The starting design is a 68-residue minibinder with three helices, and it has no well-defined position on its target, a co-chaperone DjlA N-terminal domain-containing protein from Gammaproteobacteria. All structures here are computed models of the two chains together, and all binding outcomes are predicted from them rather than measured.

Target sequence: MLNQIKLFFTQHIALSASENTLEEKLQLATVVLFLEMMYMDDKVDPKEQEVILSLVHQNFSLTAEQATSLIELAEQQRKQATDYFQFTSLINKEYSLEQKVRLIESLWKIAFIDGVLDMNEEYLVRKIADLLHVPHTAFIMAKNRLEPAIS

Starting binder sequence: SDEFERRRERIIAEMARLVEEIMASPDQEAALREAKRYMLENDFLPSAWHLVKELVRALRAARERAAQ

Predicted structure:
Amino acid sequence: MLNQIKLFFTQHIALSASENTLEEKLQLATVVLFLEMMYMDDKVDPKEQEVILSLVHQNFSLTAEQATSLIELAEQQRKQATDYFQFTSLINKEYSLEQKVRLIESLWKIAFIDGVLDMNEEYLVRKIADLLHVPHTAFIMAKNRLEPAIS
Amino acid sequence: SDEFERRRERIIAEMARLVEEIMASPDQEAALREAKRYMLENDFLPSAWHLVKELVRALRAARERAAQ
């Protein structure tokens, strides 16, 4: 049983060295984190897919075709990934605090898409912010900037 | 790359142990809830939890088919 279980995970989990440019690696790592927001619950929301496409298009100044291709590559990386380390280690090494805060703002946009903040999504944004060493004040300010107005 | 491979091996072993513990548990739903909590608290991606859950589901179905 254990050897068959390990074989299953060996076949589905890969930590391959990427041949992409540093910029492409950072974009992939960022988009994987966006996609993980969709999979936080057991339900996939089509509106989240639309927001992620818009974020990728806007944040990286890509064409719609380029953004779609990047998301497809990130989906393949996501399916082979198990923990945050490979993505957050790269982002920590290369991104400024400002770039990390913009990433956190993008995660908040995904979390607030239907106007109701899910506790599991809030937990995930906080976890990523902690792993990226984003100060708590910046994390809260990003949340406040992206939270829909209460009427 | 060598650090990533060592980490991959540790992660695979840990995920395999979780699946075995769930399958051996007399209360598999409670074991699933505990495994989910553990994985989220220990820096596993949501995708890794879903992979564990889907494998447990597949193994349960296989066990039921074999049980007459």

Each trial mutates the incumbent, the best design so far. Trial 1 changes R to A at position 8, in the binder's helix 1, and D to T at position 43, in a loop. Neither original residue has assignable contacts. With both mutations, predicted binding goes down. The variant has no reliable placement either, and the two effects cannot be separated.

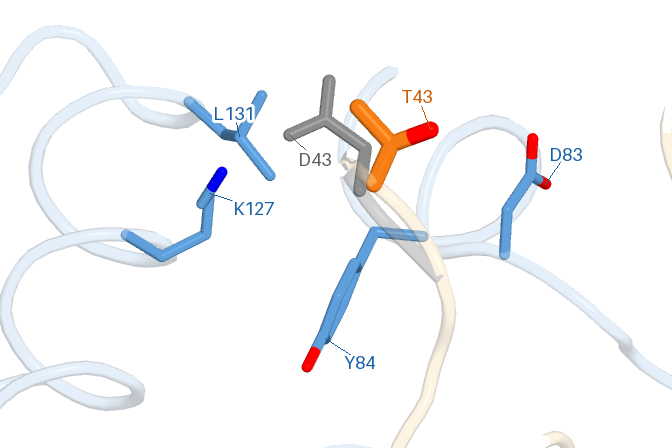
D to T at position 43, with the old side chain in gray, the new one in orange and target D83, Y84, K127 and L131 in blue. These views use one predicted model apiece and draw its polar contacts as dashes; the text goes by what most predictions agree on, which may be fewer bonds.

Trial 2 changes S to A at position 47, removing from helix 3 a hydroxyl with no known partner. Binding under this mutation is predicted to be impaired. The binder's position remains uncertain, so contacts offer no explanation.

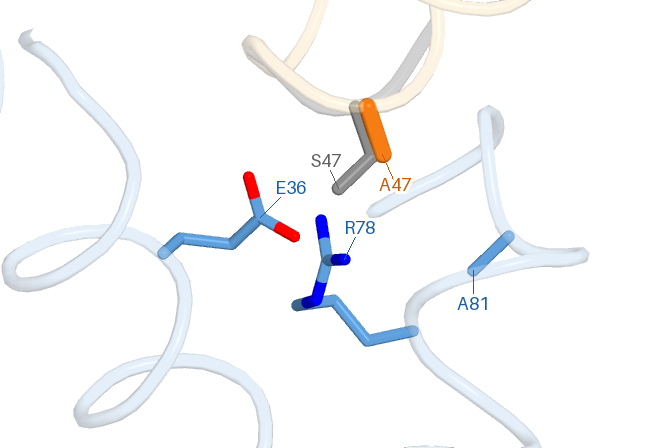
S to A at position 47, with target E36, R78 and A81.

Trial 3 changes A to F at position 16, where the alanine's contacts are likewise unknown. This helix 1 mutation is predicted to weaken binding. An aromatic ring needs much more room than a methyl group, but without a settled complex, crowding is only a conjecture.

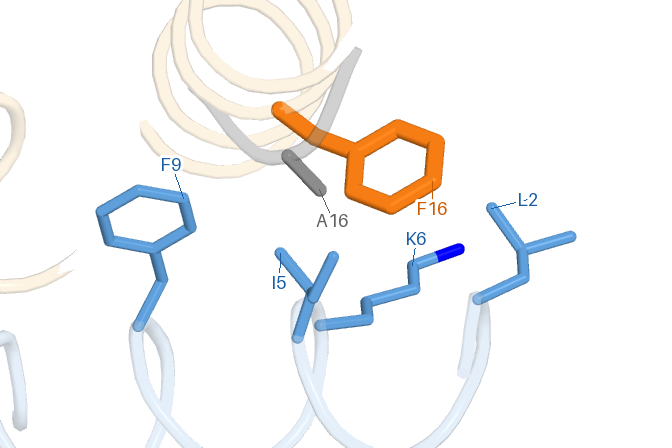
A to F at position 16, with target L2, I5, K6 and F9.

Trial 4 changes K to G at position 53, removing a helix 3 side chain with no established partner. The variant is expected to bind more weakly than the incumbent. No interface is resolved, though glycine's flexibility may destabilize the helix.

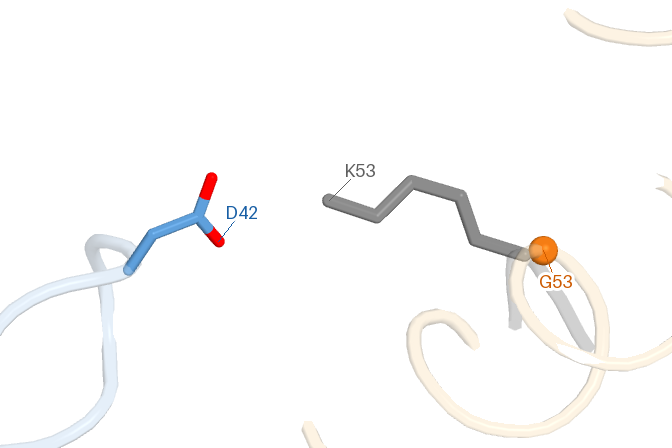
K to G at position 53, with target D42.

Trial 5 returns to the helix 3 serine, changing S to P at position 47. Incorporating proline is predicted to reduce affinity. Both replacements so far remove the hydroxyl, but neither yields a placement that could show whether this matters.

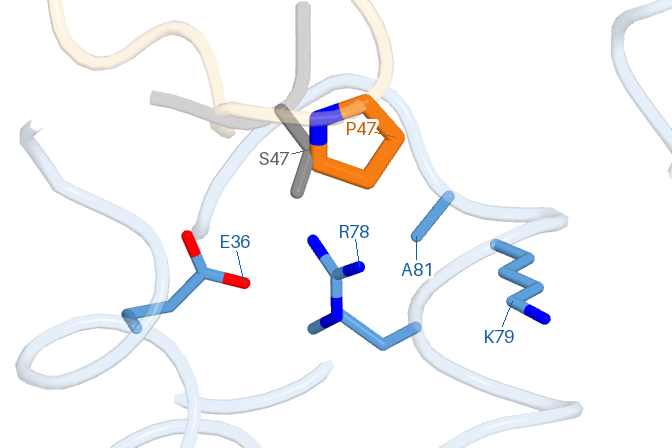
S to P at position 47, with target E36, R78, K79 and A81.

In trial 6 the binder is altered by R to L at position 7, replacing a charged helix 1 residue whose contacts are undetermined. Its modelled grip is thereby loosened. Its position is still unresolved, as is the cause, and the starting design remains the incumbent.

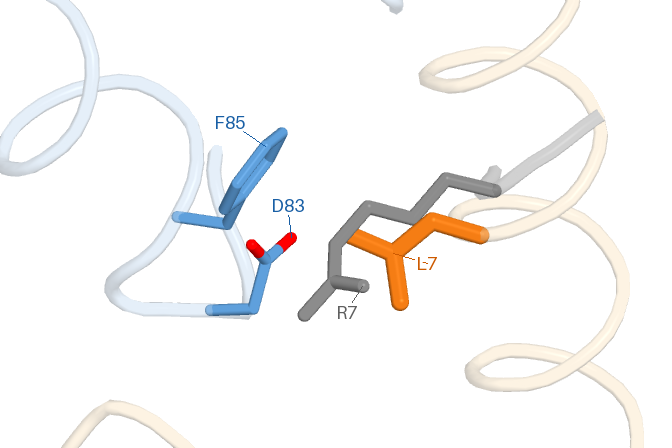
R to L at position 7, with target D83 and F85.

Trial 7 changes P to H at position 46, at the start of helix 3, where the proline has no assignable contacts. With this mutation, predicted binding goes up, and the variant becomes the incumbent. The binder now adopts a defined position. Its H46 hydrogen-bonds through its backbone to target E36, also bonds to target D42 and the backbone of target Y39, and rests against target Y39 and M40. Proline lacks both a backbone NH and a polar side chain, so supplying them plausibly helps anchor this end of the helix.

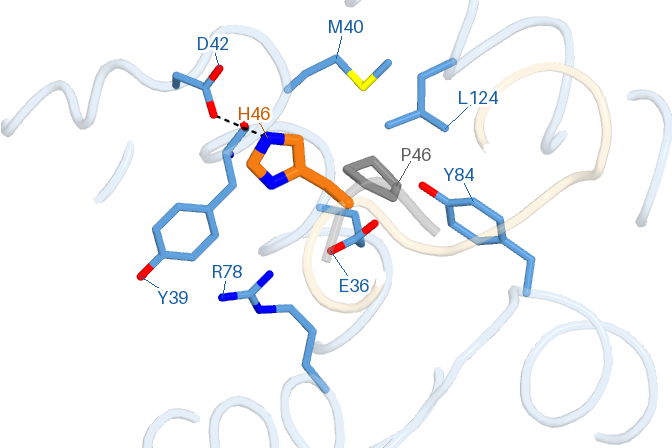
P to H at position 46, with target residues including E36, Y39, M40 and D42.

Trial 8 changes L to K at position 45. This loop leucine nestles among target E36, A81, T82, D83 and Y84, and its backbone hydrogen-bonds to that of T82. Predicted binding under the mutation is severely impaired. The binder loses its defined position, suggesting that the site needs a nonpolar side chain despite the acidic residues nearby.

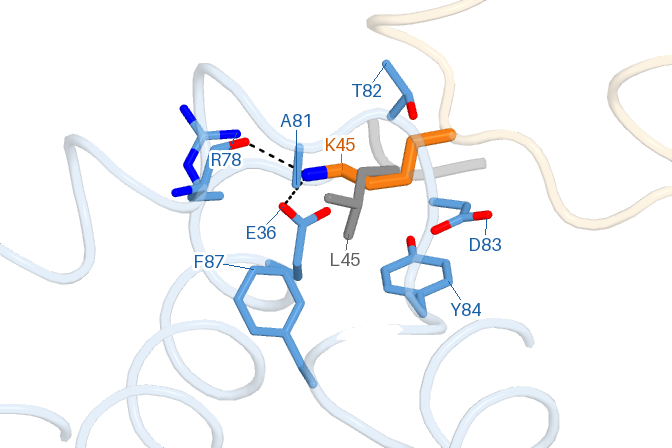
L to K at position 45, with target residues including E36, A81, T82, D83 and Y84.

Trial 9 changes I to Y at position 12, where the isoleucine lies against target K6, F9 and I13. This helix 1 mutation is predicted to weaken binding greatly. No dependable placement remains, perhaps because the larger, hydroxyl-bearing ring does not fit this mostly nonpolar contact.

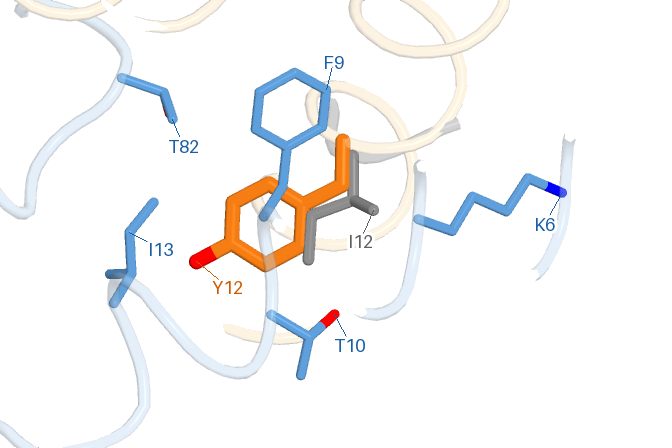
I to Y at position 12, with target K6, F9, T10, I13 and T82.

Trial 10 changes A to Q at position 48, a helix 3 residue in contact with target T82. The variant is expected to bind far more weakly than the incumbent. It can no longer be placed reliably, and a likely reason is that glutamine overfills a space suited to a methyl group.

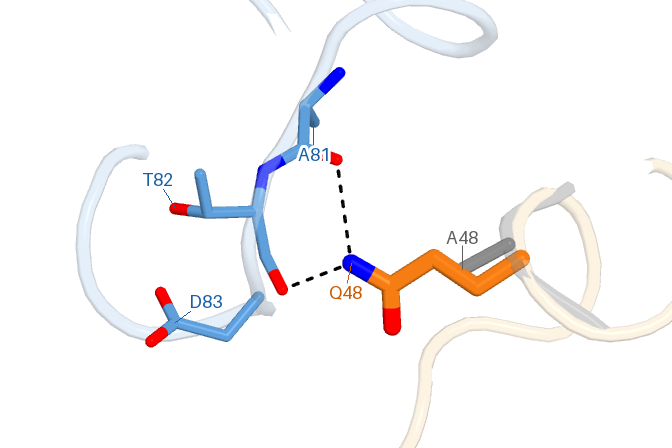
A to Q at position 48, with target A81, T82 and D83.

Trial 11 makes two helix 1 mutations, R to G at position 7 and A to V at position 13. Binder R7 forms a salt bridge with target D83 and leans on target F85, while binder A13 only grazes target K6. Incorporating both is predicted to reduce affinity sharply. The defined interface disappears. Loss of the arginine's contacts is a plausible cause, although this trial does not isolate it.

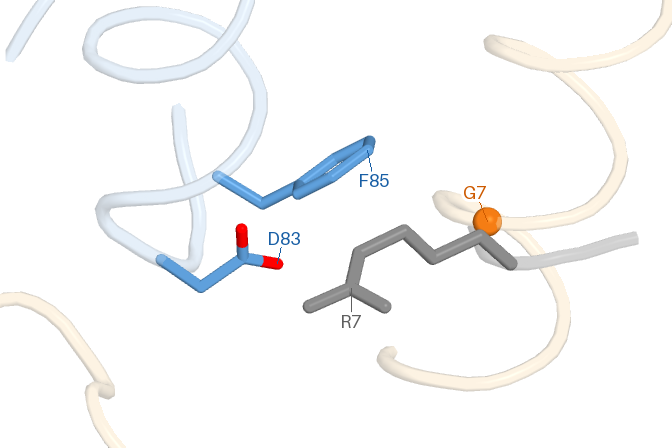
R to G at position 7, with target D83 and F85.

In trial 12 the binder is altered by L to M at position 40 and S to A at position 47. Its L40, in helix 2, touches target M40 and makes a backbone hydrogen bond to target K127. Its S47 touches target R78 and hydrogen-bonds to that residue's backbone. The binder's modelled grip is greatly tightened, and both mutations pass into the new incumbent.

Binder M40 now lies against target Y123 and keeps the bond to K127. Binder A47 stays against target R78 and makes a backbone hydrogen bond to target E36. Elsewhere, binder I12 parts from target K6, and binder M15 from target I13. The flexible methionine may suit the tyrosine ring, and alanine may let helix 3 settle toward the glutamate. Neither can take sole credit: alanine alone is unfavorable in trial 2, so it either depends on its context or is carried by the methionine.

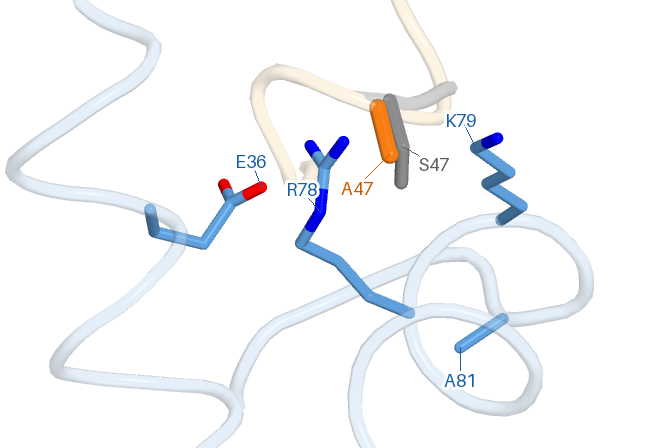
S to A at position 47, with target E36, R78, K79 and A81.

Trial 13 changes K to R at position 36, a helix 2 residue with no consistent target contact. With this mutation, predicted binding goes down steeply. The arginine just brushes target M40 and D42, and binder M15 regains its contact with target I13. These small differences do not explain so large a loss.

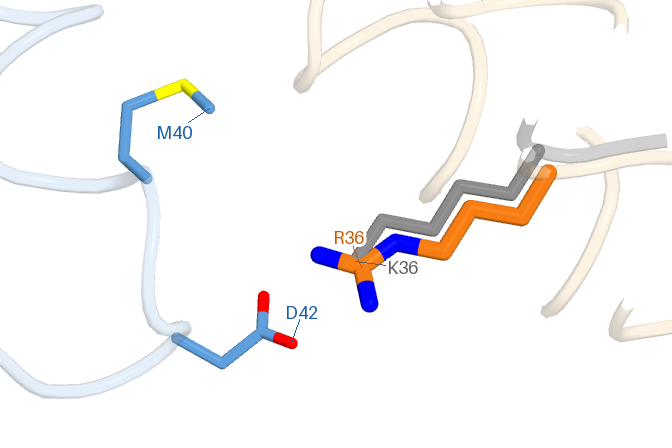
K to R at position 36, with target M40 and D42.

Trial 14 changes I to N at position 11, in helix 1, where the isoleucine rests on target T82. Predicted binding under this mutation is greatly improved, and the variant becomes the incumbent. The asparagine keeps that contact and adds hydrogen bonds to target T82 and D83. Binder E3 and F4 also reach target F85, while binder L59 leaves target I5. An amide probably suits this polar target loop because it satisfies groups that a hydrocarbon can only cover.

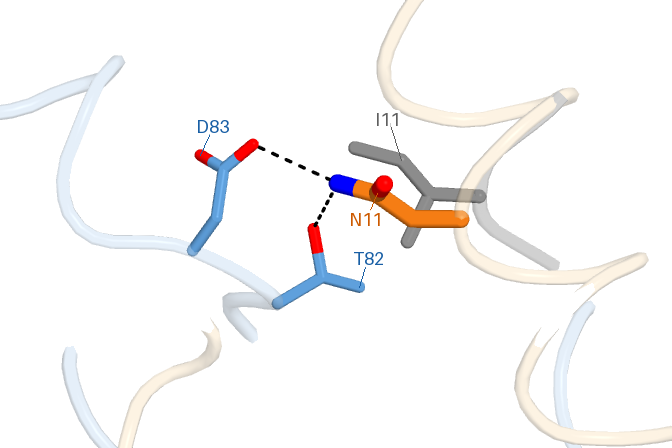
I to N at position 11, with target T82 and D83.

Trial 15 changes A to V at position 13, where the alanine makes glancing contact with target K6. This helix 1 mutation is predicted to leave binding about as it is, and the incumbent stays. Valine touches K6 just as lightly, and a new hydrogen bond from binder E20 to the backbone of target L2 brings no evident benefit. This tolerance points to R to G as the damaging mutation in trial 11, though the backgrounds differ.

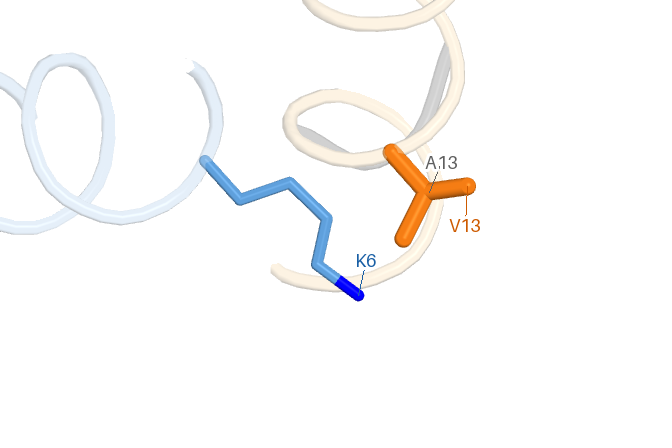
A to V at position 13, with target K6.

Trial 16 changes A to Q at position 16, where the helix 1 alanine sits against target I5, K6 and F9. The variant is expected to bind on par with the incumbent and is not carried forward. Glutamine keeps the contacts with I5 and K6, loses F9 and hydrogen-bonds to the backbone of target L2, while binder L55 and L59 gain contact with target I5. The gains may simply offset the lost aromatic contact.

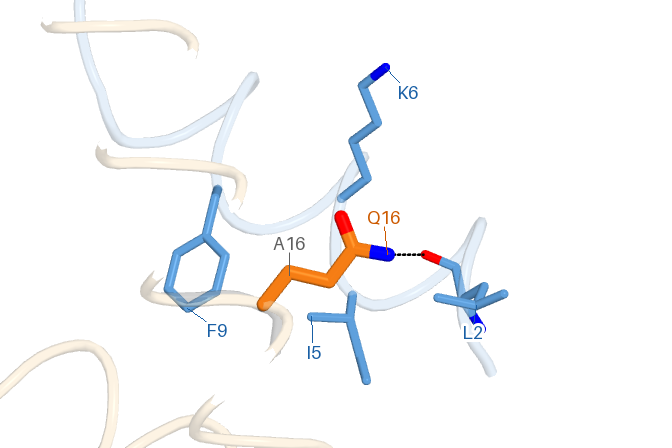
A to Q at position 16, with target L2, I5, K6 and F9.

The best design overall is that of trial 14, which carries P to H at position 46, L to M at position 40, S to A at position 47 and I to N at position 11. Its interface is modelled with confidence, and its predicted binding is far better than that of the starting design.

Final binder sequence: SDEFERRRERNIAEMARLVEEIMASPDQEAALREAKRYMMENDFLHAAWHLVKELVRALRAARERAAQ

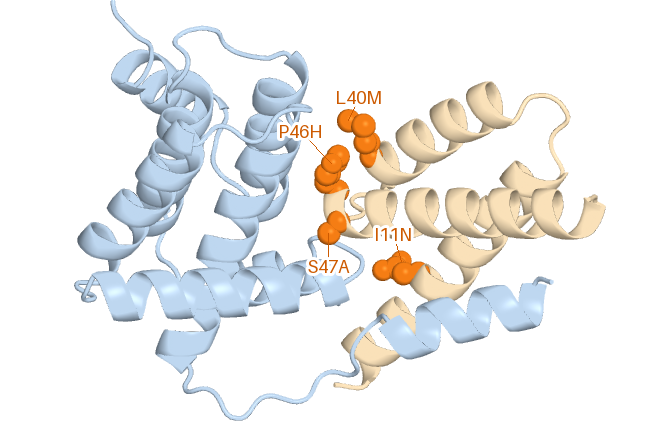
The whole final complex, with the target in pale blue, the binder in pale orange and the side chains that differ from the start as orange spheres.

The predictions favor a binder that covers the target's nonpolar N-terminal patch and offers hydrogen bonds to its polar loop. Binder I12, M15, A16, V19, L51, V52 and L55 supply nonpolar side chains to the patch of target I5, F8, F9 and I13, while binder R8 bonds to the adjacent target backbone. At the loop around target T82 and D83, the favored binder residues are arginine at position 7 for a salt bridge, asparagine at 11 for hydrogen bonds, leucine at 45 for nonpolar packing and a small alanine at 48. Binder D43 adds a backbone bond to target Y84 and a salt bridge with target K127. Histidine at binder position 46 engages target E36 and Y39, and methionine at 40 and alanine at 47 are favored as a pair.

On the binder, valine at 13 and glutamine at 16 are tolerated without predicted gain. The predictions argue against lysine at 45, tyrosine at 12, glutamine at 48, removal of the arginine at 7 and, for unclear reasons, arginine at 36. They also disfavor proline at 46 or 47, phenylalanine at 16 and glycine at 53, although these residues appear only in designs that lack a defined interface.